# Replacements in an antibody Fv against a Sphingomonas MoaD/ThiS family protein

The target was a MoaD/ThiS family protein from an unclassified Sphingomonas.

Target sequence: MTSVLFFGHLADRLGRQIDVPVDGATTVAEIRRELAARGEGFAELSDPRIRISVDQAIVGEDHPVPADAEVAFLPILSGG

Starting Fv, numbered sequentially along each chain: VH: QVQLVQSGGGVVQPGRSLKLSCLASGYTFTNRFMNWVKQRPGRGLEWIGRINLKSGKTHYNQDFKDRFTISRDKSKNTLYLQMNSLRPEDTAVYYCARTVHLNFEDWGQGTLVTVSS VL: DIQMTQSPSTLSASVGDRVTITCKASENIDEFLSWYQQKPGKAPKLLIYGASSLQTGVPSRFSGSGSGTDFTLTISSLQPDDFATYYCGQNLEYPRTFGQGTKVEVK

This is the structural model for those sequences.
Amino acid sequence: MTSVLFFGHLADRLGRQIDVPVDGATTVAEIRRELAARGEGFAELSDPRIRISVDQAIVGEDHPVPADAEVAFLPILSGG
Amino acid sequence: QVQLVQSGGGVVQPGRSLKLSCLASGYTFTNRFMNWVKQRPGRGLEWIGRINLKSGKTHYNQDFKDRFTISRDKSKNTLYLQMNSLRPEDTAVYYCARTVHLNFEDWGQGTLVTVSS
Amino acid sequence: DIQMTQSPSTLSASVGDRVTITCKASENIDEFLSWYQQKPGKAPKLLIYGASSLQTGVPSRFSGSGSGTDFTLTISSLQPDDFATYYCGQNLEYPRTFGQGTKVEVK
Repeated sequence: MTSVLFFGHLADRLGRQIDVPVDGATTVAEIRRELAARGEGFAELSDPRIRISVDQAIVGEDHPVPADAEVAFLPILSGG
Repeated sequence: QVQLVQSGGGVVQPGRSLKLSCLASGYTFTNRFMNWVKQRPGRGLEWIGRINLKSGKTHYNQDFKDRFTISRDKSKNTLYLQMNSLRPEDTAVYYCARTVHLNFEDWGQGTLVTVSS
Repeated sequence: DIQMTQSPSTLSASVGDRVTITCKASENIDEFLSWYQQKPGKAPKLLIYGASSLQTGVPSRFSGSGSGTDFTLTISSLQPDDFATYYCGQNLEYPRTFGQGTKVEVK
């Protein structure tokens, strides 16, 4: 399991934290896809402007997500 | 409200060891990472390393990895920095700091370490 | 490692002046840049995160701008409480790295 955190307006819609099952092959892209597929408020997580951190480091979509990691979805900080 | 209270500094001779403490209060289990930061007199800030308070896993700046060890005691809410084989260039103020999201938002008051013959 | 370079190293200013401090990253850090204020004998204090977002409790005369490699901290009208040393720090990756500091002192 890894902890997935949400901040800003994402937290308002989705709550501050959920736990997501992971294995040795799980990537950032997979977590984004699986959560976005839940629909409703989760659908906006597919927006690539929402950045993702693993253990407080900003990472790319291919980055692995180890067990016990902290994954955070960071809302878009600047106006678009 | 998060408070970080530091102790354990002082004057030591080169080659000796010193252990710094940082007592934390007011934070929750979601505050997973604590850090140590060095500031030499009249110089900038240098990140030493961090520890995940839940797992105990550490991550170090390569410049400090061989002589400095970060640990914690969960029952005392205390973060430690063990400094070994101290050198004059280790003379500095040392801060513990909590990262929230990506930033150092909460800082201890700093602990002066002076390494002098 | 990402190197952060600030300019100027020292800046003399008077109360009421507009003060601008710059920070350059050695590689693209997008908007993952913070500004800290430090007064003598005190710990650093976070002013701005995400290049431009004001931390709670920080006066609105402080502002930040930039993205990529070039960033600016601006104090629109310097107050007596603002004489301090300012540091930028990148938050993209580890090791976290900081600029060398800009001391803002009385002219």

All structures and binding effects described here were predicted by a model, and none was measured in an experiment.

## Step 1

Heavy E105A and light L92Y were tried together. Heavy E105 had no stable target contact, while light L92 lay against target I58 and shared a backbone hydrogen bond with it.

The result was a predicted loss, so the starting design remained the current lead. The tyrosine still touched I58 but lacked the backbone bond, and heavy T99 lost its hydrogen bond to target Q56. Those missing bonds may explain the loss.

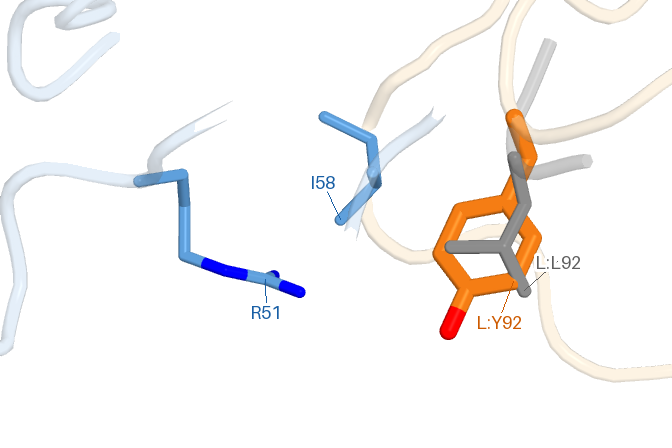
Light L92Y near target R51 and I58, with the old side chain gray, the new one orange and target residues blue. In every panel, a dashed line is a polar contact in that particular model; the description keeps to bonds found in a majority of the models.

## Step 2

The replacements were heavy R32H, T99H and H101I. R32 had hydrogen-bonded to target S3 and touched target E70. T99 and the H101 backbone had bonded to target Q56, and H101 had rested on target F7.

This variant was less likely to bind, by the model, and was dropped. Heavy H99 bonded to Q56 and heavy I101 met target F7 and L74, but heavy H32 had no lasting contact and heavy R50 lost its bond to the target D55 backbone. The lost contacts perhaps outweighed the new ones.

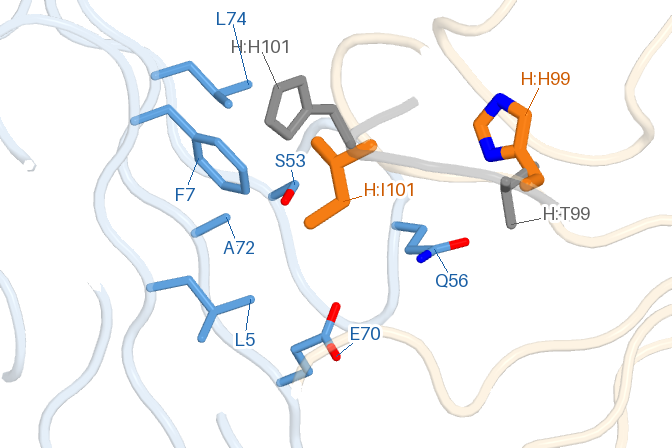
Heavy H101I and T99H near target F7, Q56 and L74.

## Step 3

Heavy N52K changed a CDR-H2 residue with no regular target partner. Heavy H101V replaced the CDR-H3 histidine that touched target F7 and Q56.

The pair gave a predicted gain and became the current lead. Heavy K52 formed a salt bridge with target D55 and a hydrogen bond to the target D68 backbone, while heavy V101 sat against target F7 and A72. Matching a positive charge to an acidic patch and a nonpolar side chain to a hydrophobic one plausibly offset the backbone bonds lost at target Q56 and I58.

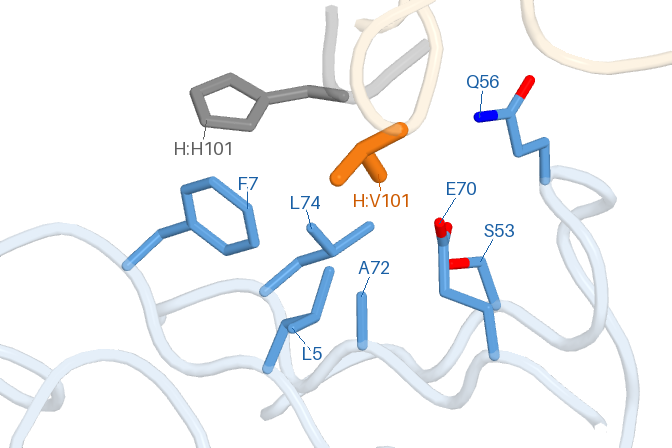
Heavy H101V among target F7, Q56, A72 and L74.

## Step 4

Light F32R and Y94E exchanged two aromatic residues for charged ones. F32 had lain against target R51 and I58, and Y94 had touched target A57 and bonded to the target Q56 backbone.

A large predicted loss followed, and neither was kept. The model could not place the Fv reliably. An arginine beside target R51 might have been repelled, and removing both rings probably cost packing.

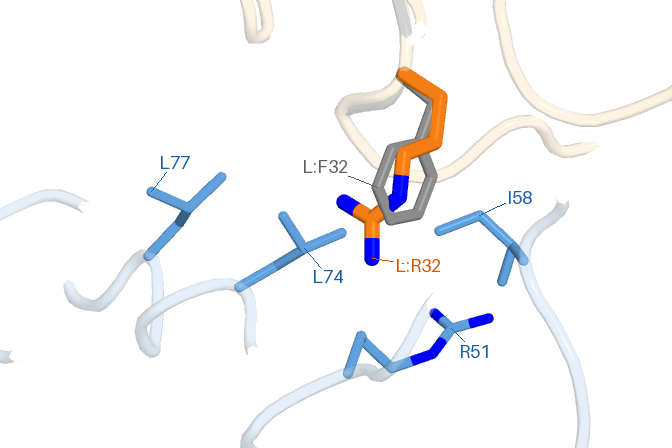
Light F32R laid onto the earlier design's pose, near target R51 and I58.

## Step 5

Heavy R50F was combined with light G50W and R96H. Heavy R50 and light R96 had hydrogen-bonded to the backbones of target D55 and Q56, respectively. Light G50 had only grazed target L77.

By the model, this design was much less likely to bind, and it was discarded. The tryptophan covered target F7, L74, P75 and L77, but both arginine bonds disappeared, as did those from heavy T99 to Q56. Extra hydrophobic contact apparently could not substitute for that polar network.

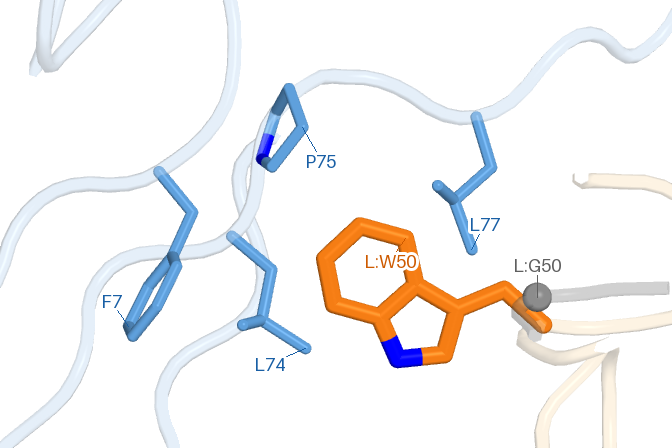
Light G50W beside target F7, L74, P75 and L77.

## Step 6

This step made heavy K52N, heavy V101D and light Y94L. On the target, the lysine had engaged D55 and D68, the valine F7 and A72, and the tyrosine Q56 and A57.

The predicted loss was large, leaving the current lead in place. No dependable complex emerged. Removing a salt bridge and pushing a carboxylate toward a nonpolar surface were both plausible causes.

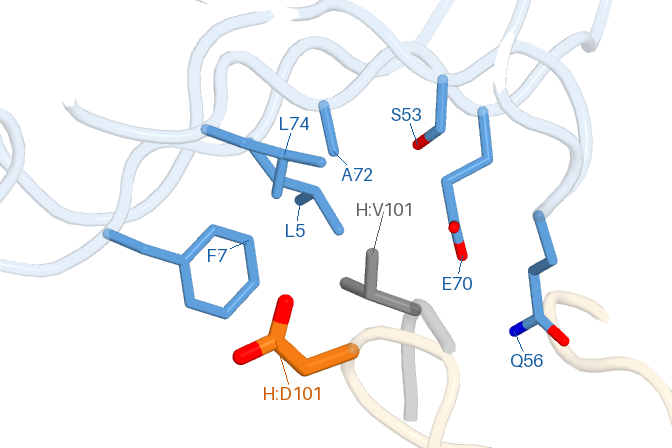
Heavy V101D laid onto the earlier design's pose, near target F7, E70 and A72.

## Step 7

Heavy V100L and light D30T came next. Heavy V100 had only brushed target Q56, whereas light D30 had formed a salt bridge with target R51.

The model rated the pair less likely to bind, and it was set aside. Heavy L100 gained a backbone bond to Q56 and heavy R32 paired with target E70, but light T30 hardly reached R51. Losing that charge pair was a likely cost.

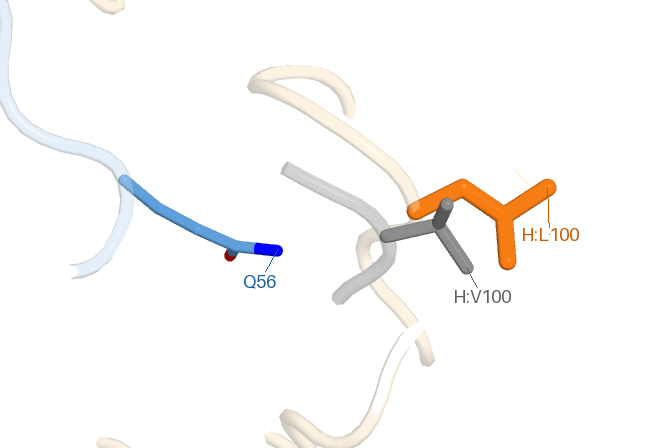
Heavy V100L next to target Q56.

## Step 8

Heavy K52R altered the lysine that held target D55 and D68, and light L92F altered the leucine resting on target I58.

Together they produced a large predicted loss and were not retained. The arginine preserved the lysine's interactions and also touched target A69, while the phenylalanine added a backbone bond to I58. Light Y94 lost its bond to target Q56, but the contacts did not explain so large a drop.

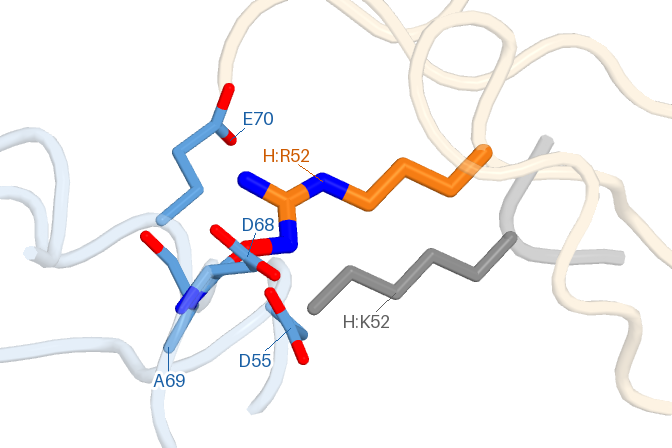
Heavy K52R near target D55, D68, A69 and E70.

## Step 9

Heavy V100T was paired with light F32D. The valine had made marginal contact with target Q56, and the phenylalanine had covered target R51 and I58.

The current lead stayed, as the variant was less likely to bind, by the model. Heavy T100 remained peripheral. Light D32 formed a salt bridge with R51 but gave up the ring's packing, suggesting that a complementary charge alone was not enough here.

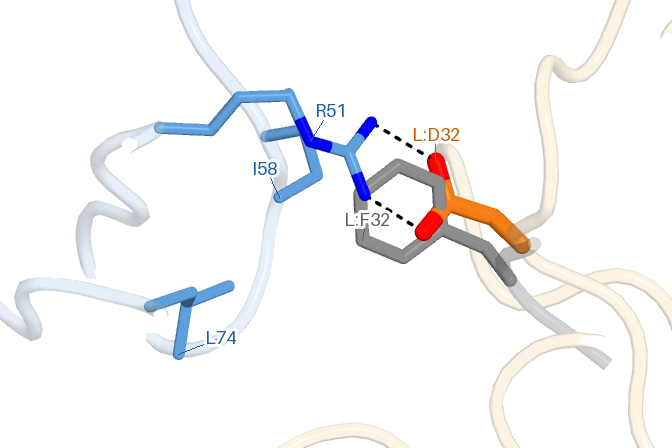
Light F32D near target R51, I58 and L74.

## Step 10

Heavy N31E, heavy V101H and light L92Y were introduced. Heavy N31 had no persistent contact, heavy V101 had touched target F7 and A72, and light L92 had touched target I58.

They brought a predicted loss and were dropped. The glutamate sat at the edge of target E70, the histidine kept F7 but not A72, and the tyrosine gained a backbone bond to I58. Heavy R32 also approached target R16, so repulsion between like charges may have added to poorer packing.

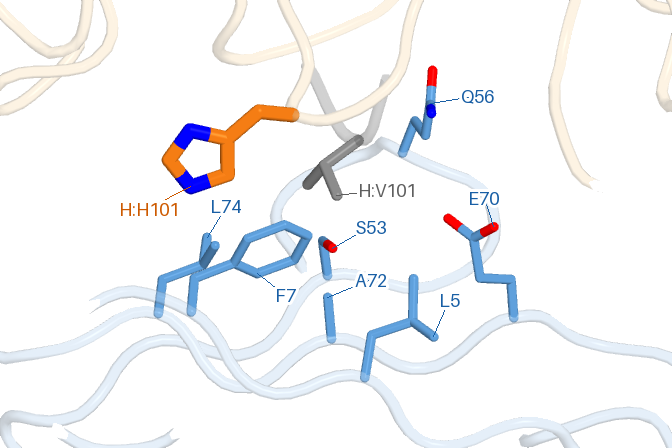
Heavy V101H near target F7, E70 and A72.

## Step 11

Light F32W, L92Y and R96L were made together. On the target, the phenylalanine had contacted R51 and I58, the leucine I58, and the arginine the Q56 backbone.

The design was far less likely to bind, by the model, and went no further. Its placement was too uncertain to assign contacts. Leucine could not have supplied the arginine's side-chain hydrogen bond, and two enlarged residues might have crowded I58.

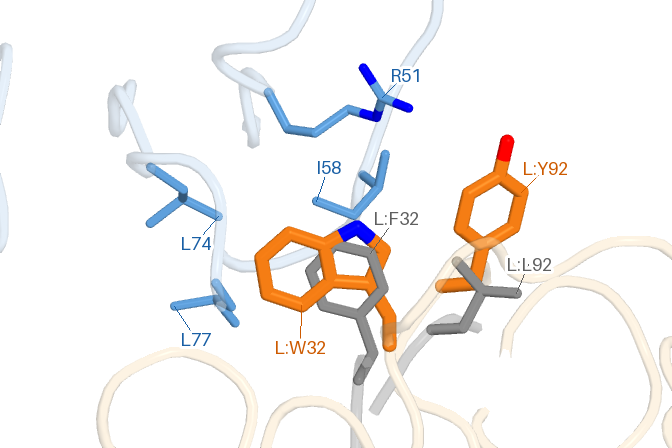
Light F32W and L92Y with target R51, I58, L74 and L77.

## Step 12

Heavy V101H and light L92Y were repeated without heavy N31E. The valine had rested on target F7 and A72, and the leucine on target I58.

Again there was a predicted loss, and the current lead held. The tyrosine made its backbone bond to I58, but the histidine missed A72, and heavy R50 and light Y94 lost their bonds to the target backbone. The glutamate was therefore not needed for a loss, and histidine may have suited this nonpolar patch less well than valine.

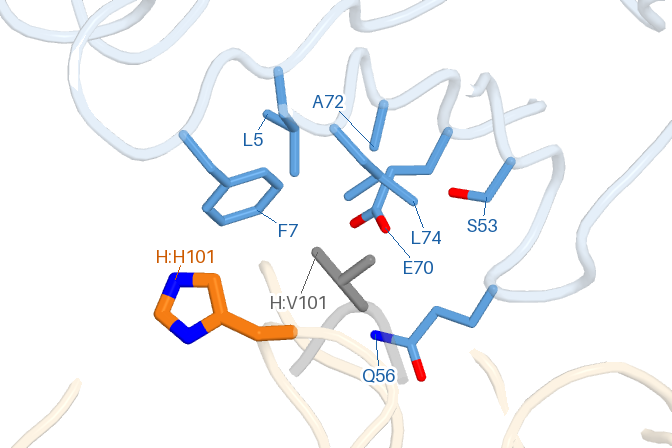
Heavy V101H beside target F7, A72 and L74.

## Step 13

Heavy V101T put a hydroxyl into the side chain touching target F7 and A72. Light R96H shortened the residue bonded to the target Q56 backbone.

The outcome was a large predicted loss, and both were rejected. The threonine kept only F7, and the histidine had no stable contact. Every variant so far without a long, basic residue at light 96 had fared badly, which suggested a need for one, although each carried other replacements.

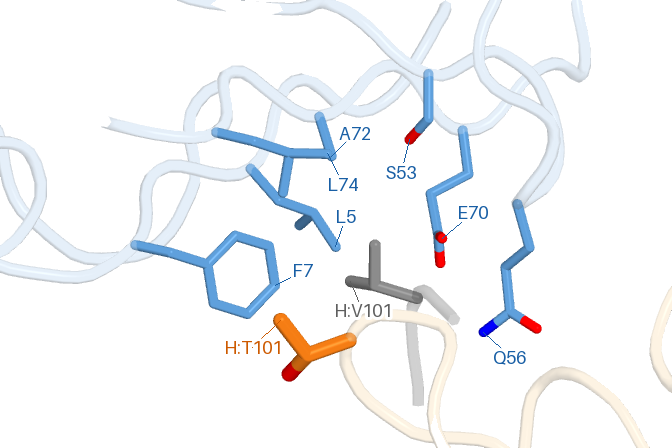
Heavy V101T near target F7, Q56 and A72.

## Step 14

Heavy K57T was tested alone, at a CDR-H2 position with no consistent target contact.

The variant was about as likely to bind, by the model, and the lysine stayed. The threonine likewise found no partner, so the position seemed to matter little in this pose.

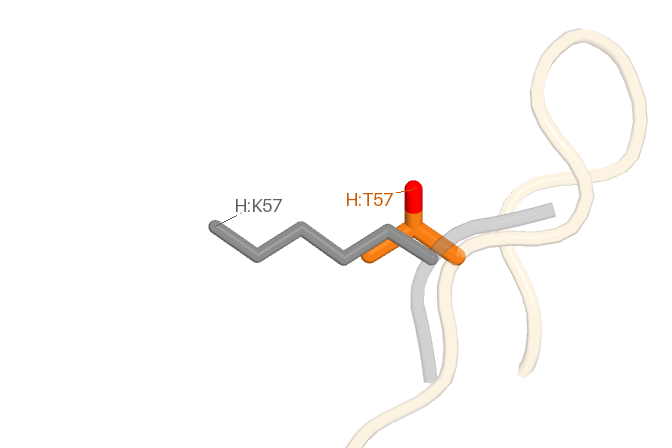
Heavy K57T, with no target residue close enough to be drawn.

## Step 15

Heavy V100T was combined with light L92Y and R96K. The valine had skimmed target Q56, the leucine had touched target I58, and the arginine had bonded to the Q56 backbone.

The combination was more likely to bind, by the model, and became the current lead. Heavy T100 stayed marginal, light K96 preserved the Q56 bond, and light Y92 added a backbone bond to I58. The Fv shifted: heavy K57 formed a salt bridge with target D68 and heavy F33 reached target E70, while heavy R50 released target D55 and heavy V101 left target A72. Since V100T and L92Y had both appeared in losing variants, any benefit from them probably depended on the accompanying replacements.

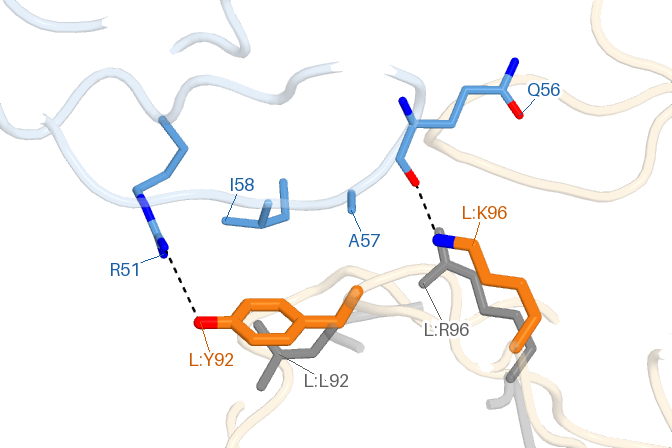
Light L92Y and R96K near target Q56, A57 and I58.

## Step 16

Heavy T99S removed a methyl group from a residue that hydrogen-bonded to target Q56 through both backbone and side chain.

This single replacement yielded a predicted gain and was kept. Serine retained both bonds, and light E31 gained one to the target L77 backbone. The smaller side chain may have let the loops settle more comfortably.

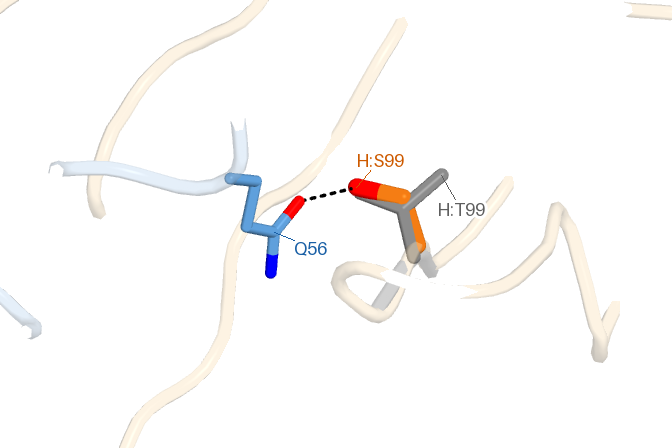
Heavy T99S beside target Q56.

## The final design and what the target wants

The best design carried heavy N52K, T99S, V100T and H101V with light L92Y and R96K. It was far more likely to bind than the start, by the model, and its interface was predicted with confidence.

Final sequence: VH: QVQLVQSGGGVVQPGRSLKLSCLASGYTFTNRFMNWVKQRPGRGLEWIGRIKLKSGKTHYNQDFKDRFTISRDKSKNTLYLQMNSLRPEDTAVYYCARSTVLNFEDWGQGTLVTVSS VL: DIQMTQSPSTLSASVGDRVTITCKASENIDEFLSWYQQKPGKAPKLLIYGASSLQTGVPSRFSGSGSGTDFTLTISSLQPDDFATYYCGQNYEYPKTFGQGTKVEVK

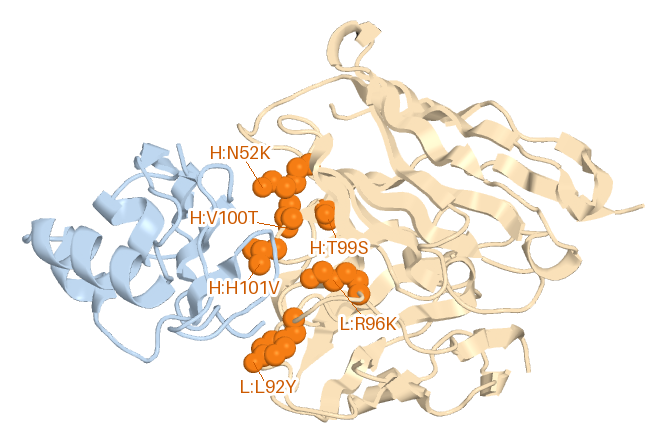
The whole final complex, with the target pale blue, the binder pale orange and side chains that differ from the start as orange spheres.

The predictions favored hydrogen bonds around target D55 and Q56, supplied by a small hydroxyl residue at heavy 99, tyrosine at light 94 and a long, basic residue at light 96. They also favored complementary charges: lysines at heavy 52 and 57 facing the target's D55 and D68 patch, and acidic light D30 and E31 facing target R51.

Nonpolar packing completed the site. Heavy V101 and L102 met target F7, heavy F33 lay across target D55, Q56 and E70, and light F32 and Y92 covered target I58.

The predictions disfavored designs with polar residues at heavy 101, charge or extra bulk at light 32, histidine or leucine at light 96, or no acid at light 30. These preferences were inferred from combined replacements, and only heavy T99S showed a predicted gain in isolation.